The starting design is a nanobody set against a largely helical site on an archaeal DUF6782 domain-containing protein.

Target: MNSKERLKLSWKITNHINKKFCKNRLIIDKILFFNSIRKSKGCGVVHGFYDSNSKMIGIKNDISLIEQIETLCHELTHAYQHQIEKNNKLVHNKVGNKIFSKFMKSTEDILKISLSR

Starting design: QVQLQESGGGLVQAGGSLRLSCAASGTDFSLFRMGWYRQAPGKEREFVATITYFGATKYADSVKGRFTISRDNAKNTVYLQMNSLKPEDTAVYYCAVAAWRSGGGVNSMDYWGQGTQVTVSS

Backbone model:
């Protein structure tokens, strides 16, 4: 999958999650892929980030596509915490676990359709 | 609290096969990362294999090509198919899981099972 197709898939997933779980109220300005992402506070080893000021998502370029999609779901969960739950502290807690699980389960359905067809 | 139940361990001859299973319960959320670790007598616990929710896998060099990790997300269960077993594979095998990708490396797992003994006779 080339970088253009990857970005298209990333937005397909984002728009689906936004519609299904966020009433289309989630704002994501950009999704960018980077060769180097520094460790963010509270996240440990960093495959991506969500920046609450710019509302962009960054994803590490040199990991597998599957890992990039999992990272997208992770950062969309932080966007949800920030914009929908109105929480400025983006933490990994039990409520976040449930939201992340919903995003990943819904994304799995998209991936099965996209990959099998 | 997440509970982990390993099964499938036992005694097997060198060259044989075993299939380990680990079912996770006590949670209403999907587990992101599931994996297997092992500890031989007198040694440190070591990484064997992990699998993510969408199926990204990693293996220790010592087991690549012989062991296969898989998972069933509907059952919250992880499996380890162990083929071409060697006496040096003898260890207690531990299931471990994590809810989020909160970190990498050795400290990424949140919950651990009690372990199941695998003994490979020469």
């Amino acid at each position: 999958m080339n970088s253009k197709e990857r970005l298209k898939l990333s937005w397909k997933i984002t728009n689906h999650i936004n519609k299904k779980f966020c009433k289309n109220r989630l704002i994501i300005d950009k999704i960018l892929f980077f060769n180097s992402i520094r460790k963010s506070k509270g996240c440990g080893v960093v495959h991506g980030f969500y920046d609450s000021n710019s509302k962009m998502i960054g994803i590490k370029n040199d990991i597998s596509l599957i890992e990039q999609i999992e990272t997208l779901c992770h950062e969309l969960t932080h966007a949800y915490q920030h914009q929908i739950e109105k929480n400025n502290k983006l933490v990994h807690n039990k409520v976040g676990n449930k939201i992340f699980s919903k995003f990943m389960k819904s994304t799995e359905d998209i991936l099965k359709i996209s990959l099998s067809r | 609290q997440v509970q982990l139940q390993e099964s499938g361990g036992g005694l097997v001859q060198a060259g044989g096969s075993l299939r380990l299973s680990c079912a996770a319960s006590g949670t209403d959320f999907s587990l992101f990362r599931m994996g297997w670790y092992r500890q031989a007598p007198g040694k440190e616990r070591e990484f064997v294999a992990t699998i993510t929710y969408f199926g990204a896998t990693k293996y220790a060099d010592s087991v690549k090509g012989r062991f296969t990790i898989s998972r069933d997300n509907a059952k919250n269960t992880v499996y380890l198919q162990m083929n071409s077993l060697k006496p040096e594979d003898t260890a207690v095998y531990y299931c471990a899981v994590a809810a989020w990708r909160s970190g990498g490396g050795v400290n990424s797992m949140d919950y651990w099972g009690q372990g199941t003994q695998v003994t490979v006779s020469s």

Residues are numbered sequentially along each chain, not by an antibody scheme. CDR1 lies against target Asn97, Lys98 and Ser101. In CDR2, Tyr53 and Phe54 cover target Met104 and Glu108, and Thr52 hydrogen-bonds to target Glu70. CDR3 rests Trp100 among target His74, His92, Asn97 and Phe100.

All structures are computer models, and all effects on binding are predicted from them, not measured. Mutations are always in the binder, and each variant is compared with the baseline, the best design so far.

## Variant 1

Q: What do Phe54Leu and Gly103Tyr do?

A: They are predicted to boost binding. Leu54 keeps most of the ring's contacts, including target Ile69, Met104 and Leu111, while Tyr103 packs against target Cys43, which glycine only grazed. Either could be responsible, and both enter the baseline.

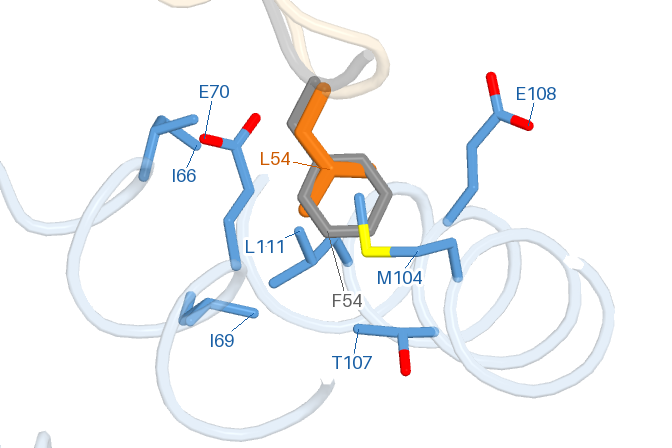
Phe54Leu near target Ile69, Met104 and Leu111, with the old side chain gray, the new orange and target residues blue. Throughout, dashed lines are the polar contacts of just the one model drawn; some don't hold up in repeat predictions, and the text doesn't count them.

## Variant 2

Q: How do Phe29Ser, Leu54Phe and Tyr103Gly fare?

A: Predicted affinity falls. Besides undoing both earlier mutations, this variant shrinks residue 29, which loses target Lys98. Binder Asp28's salt bridge to that lysine also goes.

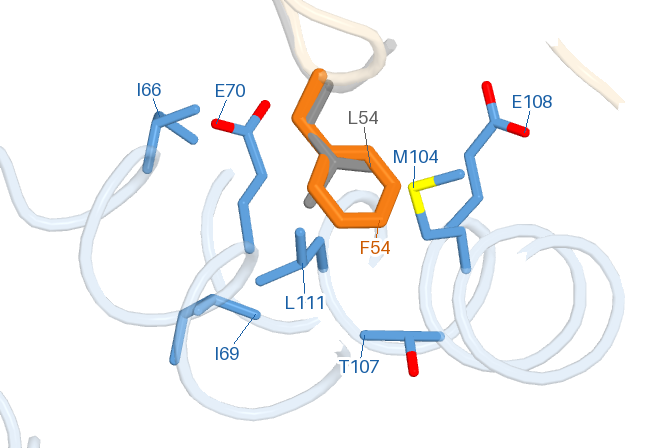
Leu54Phe near target Glu70, Met104 and Leu111.

## Variant 3

Q: What follows from Tyr53Glu and Tyr103Lys?

A: The variant is a far poorer predicted binder. Tyr53 hydrogen-bonded to target Glu108; glutamate instead puts like charges together, a probable penalty. Lys103 scarcely reaches target Cys43.

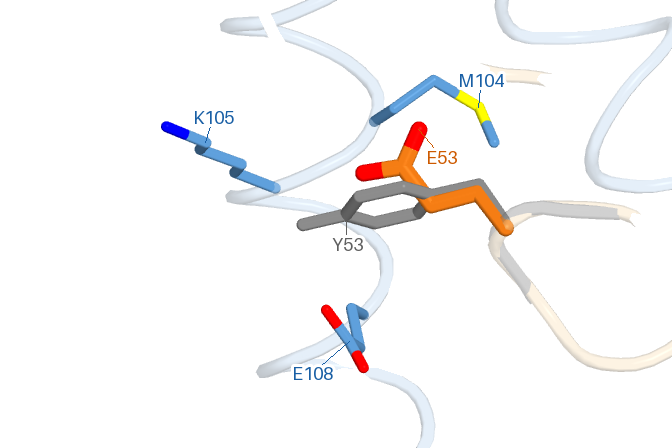
Tyr53Glu beside target Met104, Lys105 and Glu108.

## Variant 4

Q: What about Leu54Glu with Trp100Tyr?

A: The pair underperforms badly in silico, with no reliable pose. Plausibly, a carboxylate is ill suited to lying between target Glu70 and Glu108, and tyrosine cannot fill tryptophan's broad site.

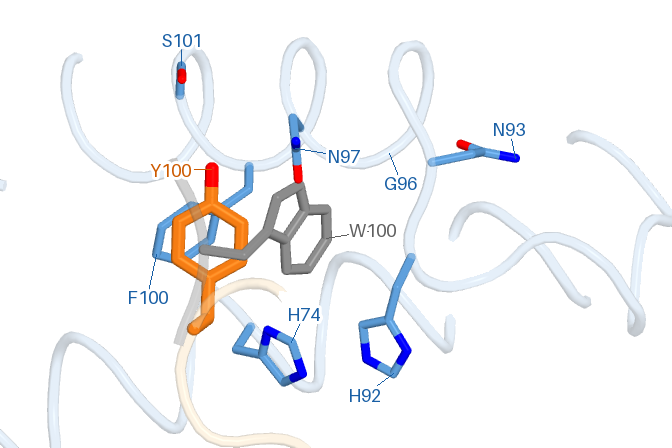
Trp100Tyr among target His74, His92, Asn97 and Phe100.

## Variant 5

Q: How do Tyr53Asp, Ala99Leu and Arg101His compare?

A: They come out far behind in the prediction. The model cannot place this binder confidently, so its contacts are unknown. Ala99 and Arg101 made only marginal contact, making an acid near target Glu108 the leading suspect.

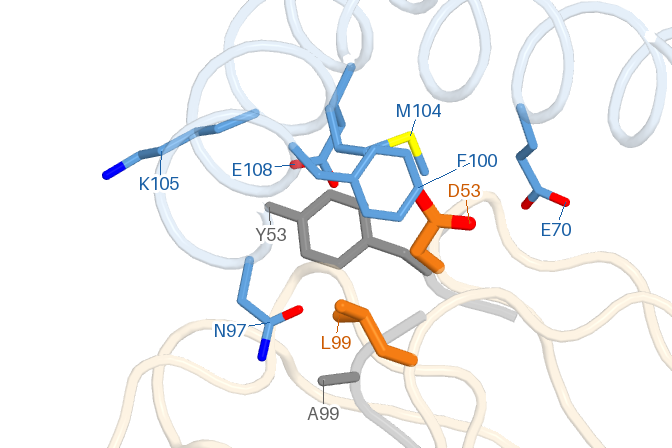
Tyr53Asp and Ala99Leu, laid onto the baseline pose, near target Glu108 and Asn97.

## Variant 6

Q: What happens with Phe29Tyr and Ser30Ala?

A: Predicted affinity rises. Tyr29 retains the packing against target Asn97 and Lys98 and adds a hydrogen bond to the asparagine. Residue 30 bonds to target Ser101 through its backbone, so alanine preserves that link. Both mutations are carried forward.

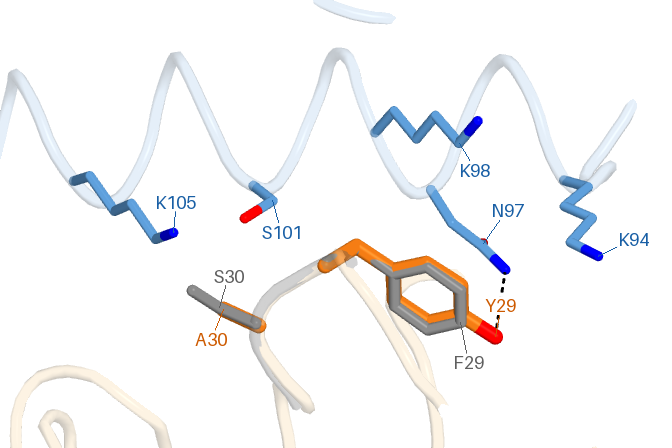
Phe29Tyr and Ser30Ala beside target Asn97, Lys98 and Ser101.

## Variant 7

Q: Where do Tyr53Gln and Gly55Ser leave the design?

A: It is a poorer predicted binder. Gln53 keeps target Met104 but loses Lys105 and Glu108, suggesting that a neutral polar group cannot replace the phenol ring. Ser55 makes no lasting contact.

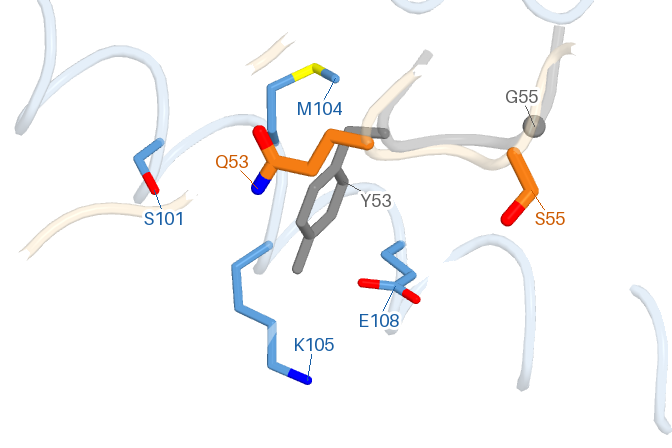
Tyr53Gln and Gly55Ser, with target Met104, Lys105 and Glu108.

## Variant 8

Q: What is the effect of Arg101Phe and Gly105Ser?

A: Predicted binding is about level. Phe101 trades target His92 for Thr71, His74 and Phe100, but binder Trp100 loses a backbone hydrogen bond, perhaps offsetting any gain. Residue 105 stays off the target, and the baseline stands.

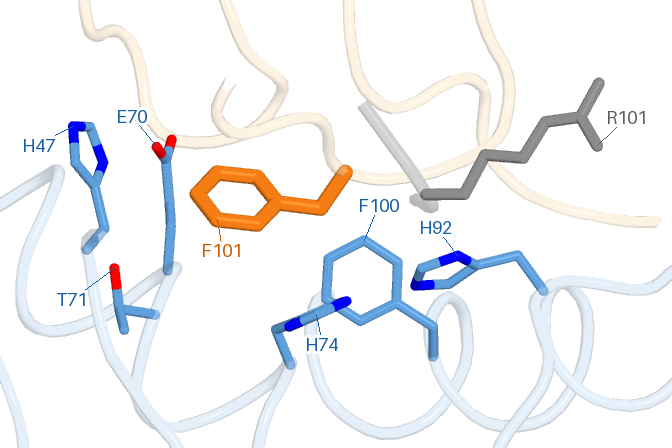
Arg101Phe near target Thr71, His74, His92 and Phe100.

## Variant 9

Q: What if Tyr29Phe, Tyr53Phe and Leu54Phe are combined?

A: Together they are predicted to diminish binding. Removing the two hydroxyls preserves packing but removes hydrogen bonds to target Asn97 and Glu108. Phe54 touches more of the target than leucine, without rescuing the variant.

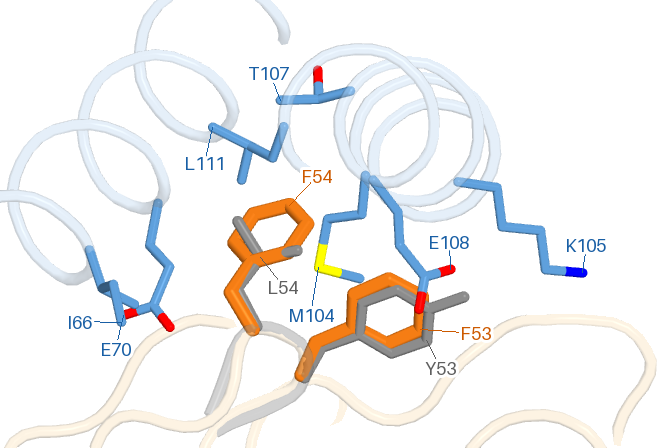
Leu54Phe and Tyr53Phe near target Met104, Glu108 and Leu111.

## Variant 10

Q: How does Tyr53Asp fare alongside Gly105Trp?

A: Predicted affinity falls sharply, and no trustworthy pose emerges. Aspartate again replaces the hydrogen-bond donor to target Glu108 with a like charge. Bulk at the previously noncontacting binder position 105 might also disturb CDR3.

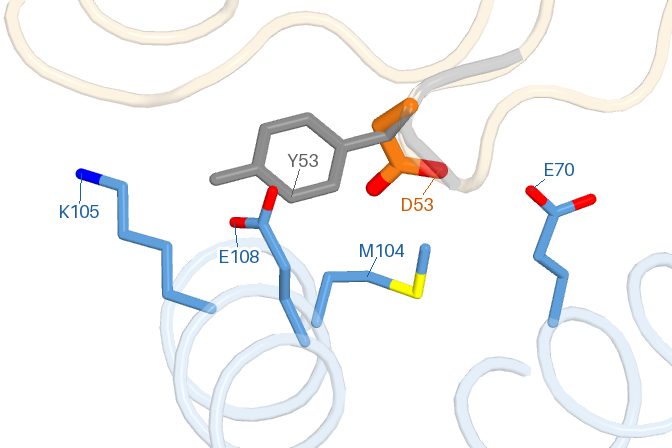
Tyr53Asp, laid onto the baseline pose, near target Met104, Lys105 and Glu108.

## Variant 11

Q: What comes of Tyr53Lys and Gly105Met?

A: They underperform heavily in silico. Despite its opposite charge, Lys53 forms no salt bridge with target Glu108 and keeps only Met104. Met105 stays clear of the target. Binder Tyr29 and Phe32 also lose packing, which a new bridge from binder Lys58 to target Glu67 apparently cannot repay.

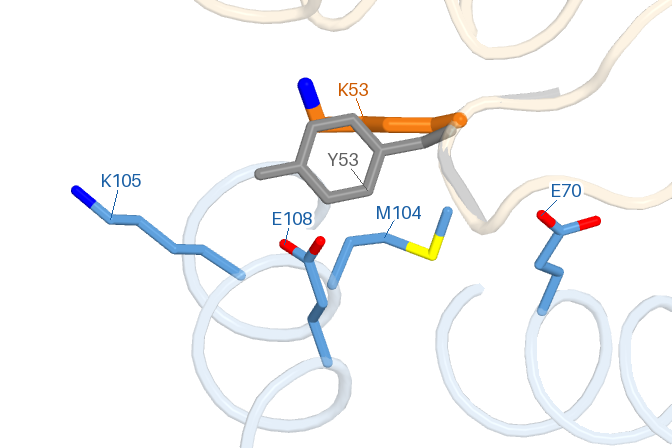
Tyr53Lys beside target Met104, Lys105 and Glu108.

## Variant 12

Q: What do Ala30Ser, Thr52Lys and Tyr103Asn bring?

A: The prediction puts them far behind. Lys52 still touches target Glu70 but lacks threonine's hydrogen bond, perhaps being too long for the spot. Asn103 gives up the ring's packing against target His74, and Ser30 keeps only its backbone bond to target Ser101.

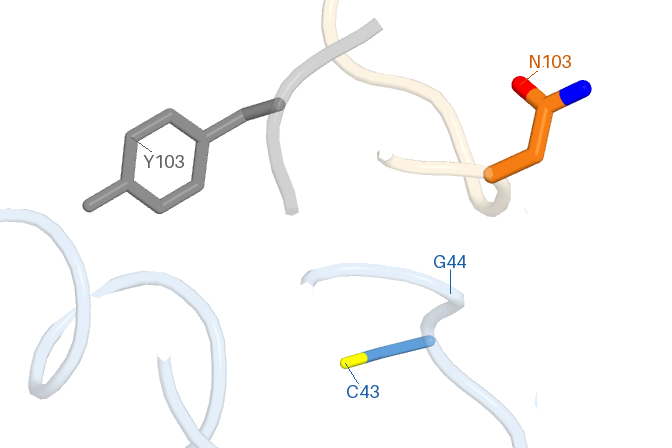
Tyr103Asn near target Cys43 and Gly44, with the baseline laid onto the new pose.

## Variant 13

Q: What about Tyr29His and Tyr103Phe?

A: Predicted affinity is essentially unchanged. His29 keeps only packing against target Asn97, while Phe103 extends from target His74 to Glu70, Thr71 and Phe100. Loss and gain may cancel, and neither mutation is kept.

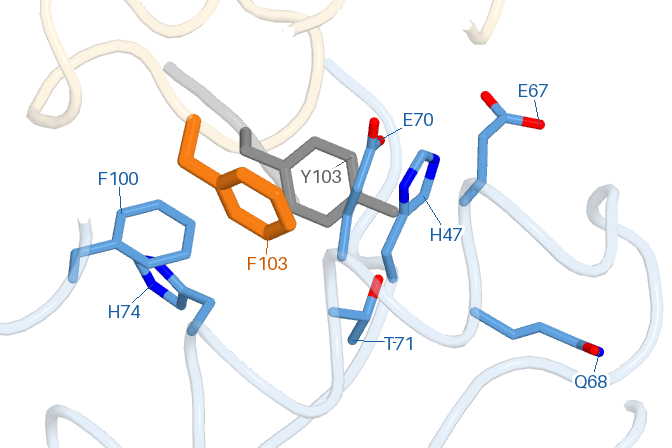
Tyr103Phe near target Glu70, Thr71, His74 and Phe100.

## Variant 14

Q: How do Leu54His and Trp100Leu perform?

A: They are predicted to diminish binding greatly. His54 adds hydrogen bonds to target Glu70, Thr107 and the Met104 backbone. Leu100, however, loses both of tryptophan's hydrogen bonds and its packing against target His74, Thr77, His78 and Gly96, the likelier cost.

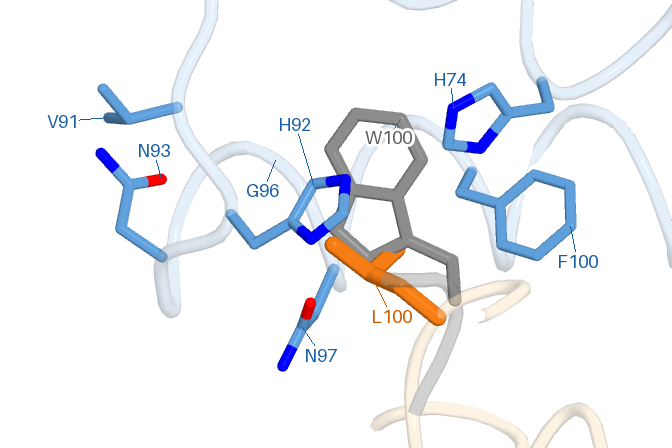
Trp100Leu among target His74, His92, Asn97 and Phe100.

## Variant 15

Q: What results from Ala98Ser, Ala99Asp and Gly104Pro?

A: The variant outperforms the baseline in silico. Asp99 adds a hydrogen bond to target Asn97. Pro104 exchanges a backbone bond with target Val45 for packing against His47 and His74, and may stiffen the loop. Binder Trp100 gains a bond to the backbone of target Asn93, while Ser98 makes no stable contact. Credit cannot be divided, and all three join the baseline.

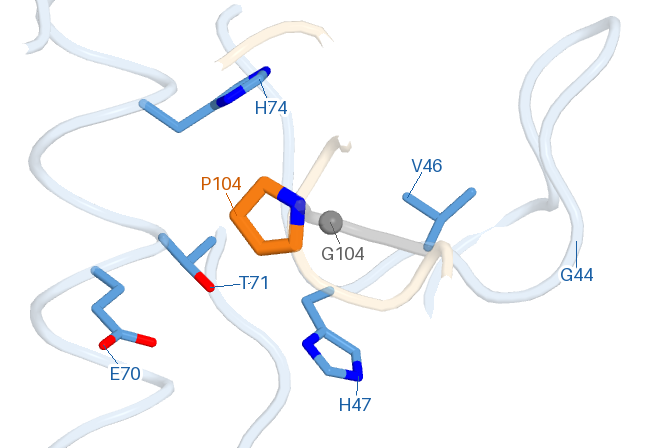
Gly104Pro near target Val46, His47 and His74.

## Variant 16

Q: What do Lys58Arg and Val106Asn do?

A: The prediction hardly moves. Lys58 merely brushed target Glu67, and neither Arg58 nor either residue at 106 holds a contact, so little seems to be at stake. The baseline remains.

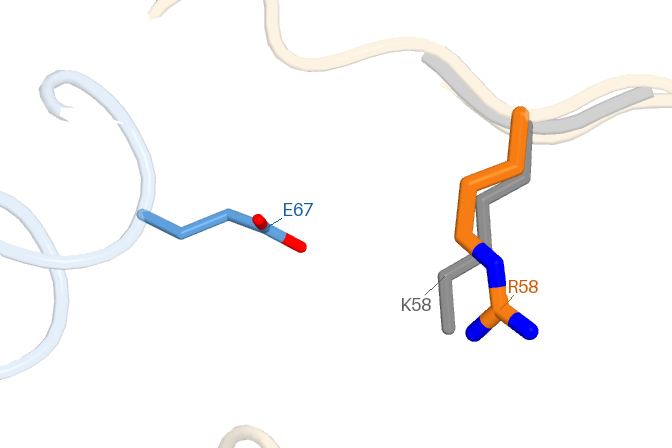
Lys58Arg near target Glu67.

## Variant 17

Q: How do Gly55Ser and Arg101Ile compare?

A: They come out behind in the prediction. Ile101 swaps packing against target His92 for a backbone bond to His74, and binder Pro104 loses target His47. Ser55 only skims target Glu70. It appears in two weaker variants, hinting that this turn prefers glycine's flexibility.

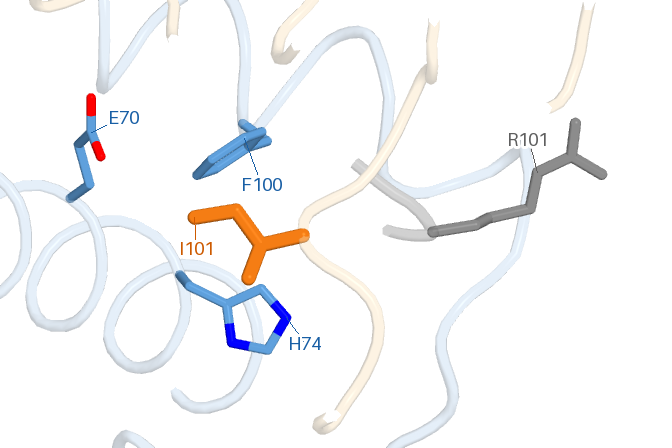
Arg101Ile near target Glu70, His74 and Phe100, with the baseline laid onto the new pose.

## Variant 18

Q: What happens with Leu54Tyr and Asp99Glu?

A: Predicted affinity drops steeply. Tyr54 keeps leucine's packing and adds hydrogen bonds, and Glu99 still bonds to target Asn97, so the direct contacts do not explain the drop. The larger side chains may displace neighbors: binder Asn73 and Trp100 lose their bonds to target Glu108 and Asn93, respectively.

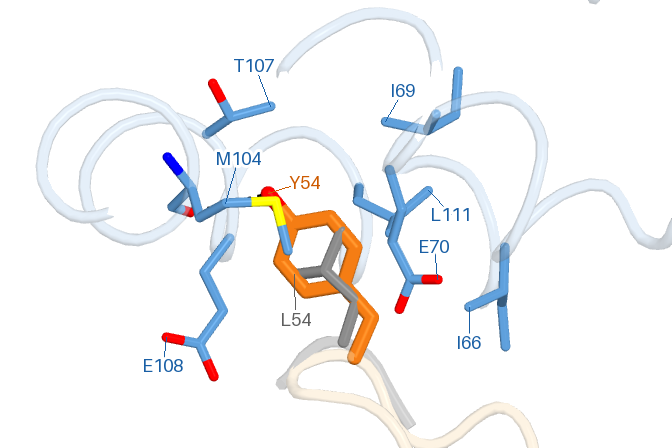
Leu54Tyr near target Glu70, Met104, Glu108 and Leu111.

## The final design

Variant 15 is the best overall, a far better predicted binder than the start, with a confidently modelled interface. It carries Phe29Tyr, Ser30Ala, Phe54Leu, Ala98Ser, Ala99Asp, Gly103Tyr and Gly104Pro.

Final design: QVQLQESGGGLVQAGGSLRLSCAASGTDYALFRMGWYRQAPGKEREFVATITYLGATKYADSVKGRFTISRDNAKNTVYLQMNSLKPEDTAVYYCAVSDWRSYPGVNSMDYWGQGTQVTVSS

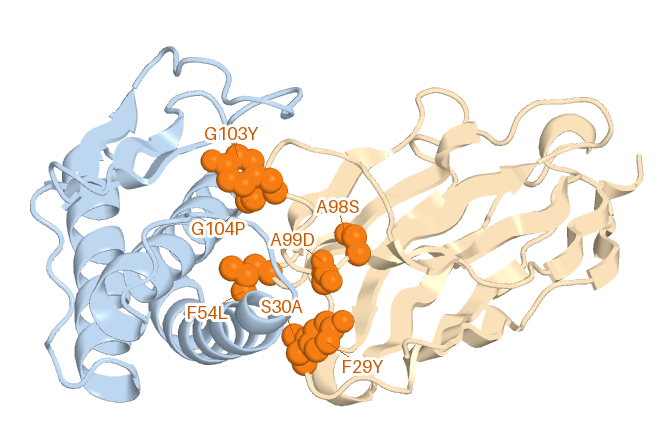
The final complex, with the target pale blue, the binder pale orange and side chains that differ from the start as orange spheres.

## What this target wants

Every variant combines mutations, so preferences at single positions are inferences. In CDR2, the predictions favor Tyr53, whose ring covers target Met104 and Lys105 while its hydroxyl bonds to Glu108. They also favor leucine at 54 against target Met104 and Leu111, and Thr52 as a compact donor to target Glu70.

In CDR3, they favor the broad indole of Trp100 between target His74, His92 and Phe100, with Asp99 bonding to target Asn97. An aromatic at 103 and proline at 104 cover the surface around target His74. In CDR1, a ring at 29 suits target Asn97 and Lys98, while residue 30 bonds through its backbone and can be small.

The predictions discourage replacing Tyr53, placing acids at 53 or 54 near the target's glutamates, putting rings at 54, shrinking Trp100, and introducing Lys52 or Ser55. Extra contacts at one position do not guarantee better predicted binding, especially when established ones are lost nearby.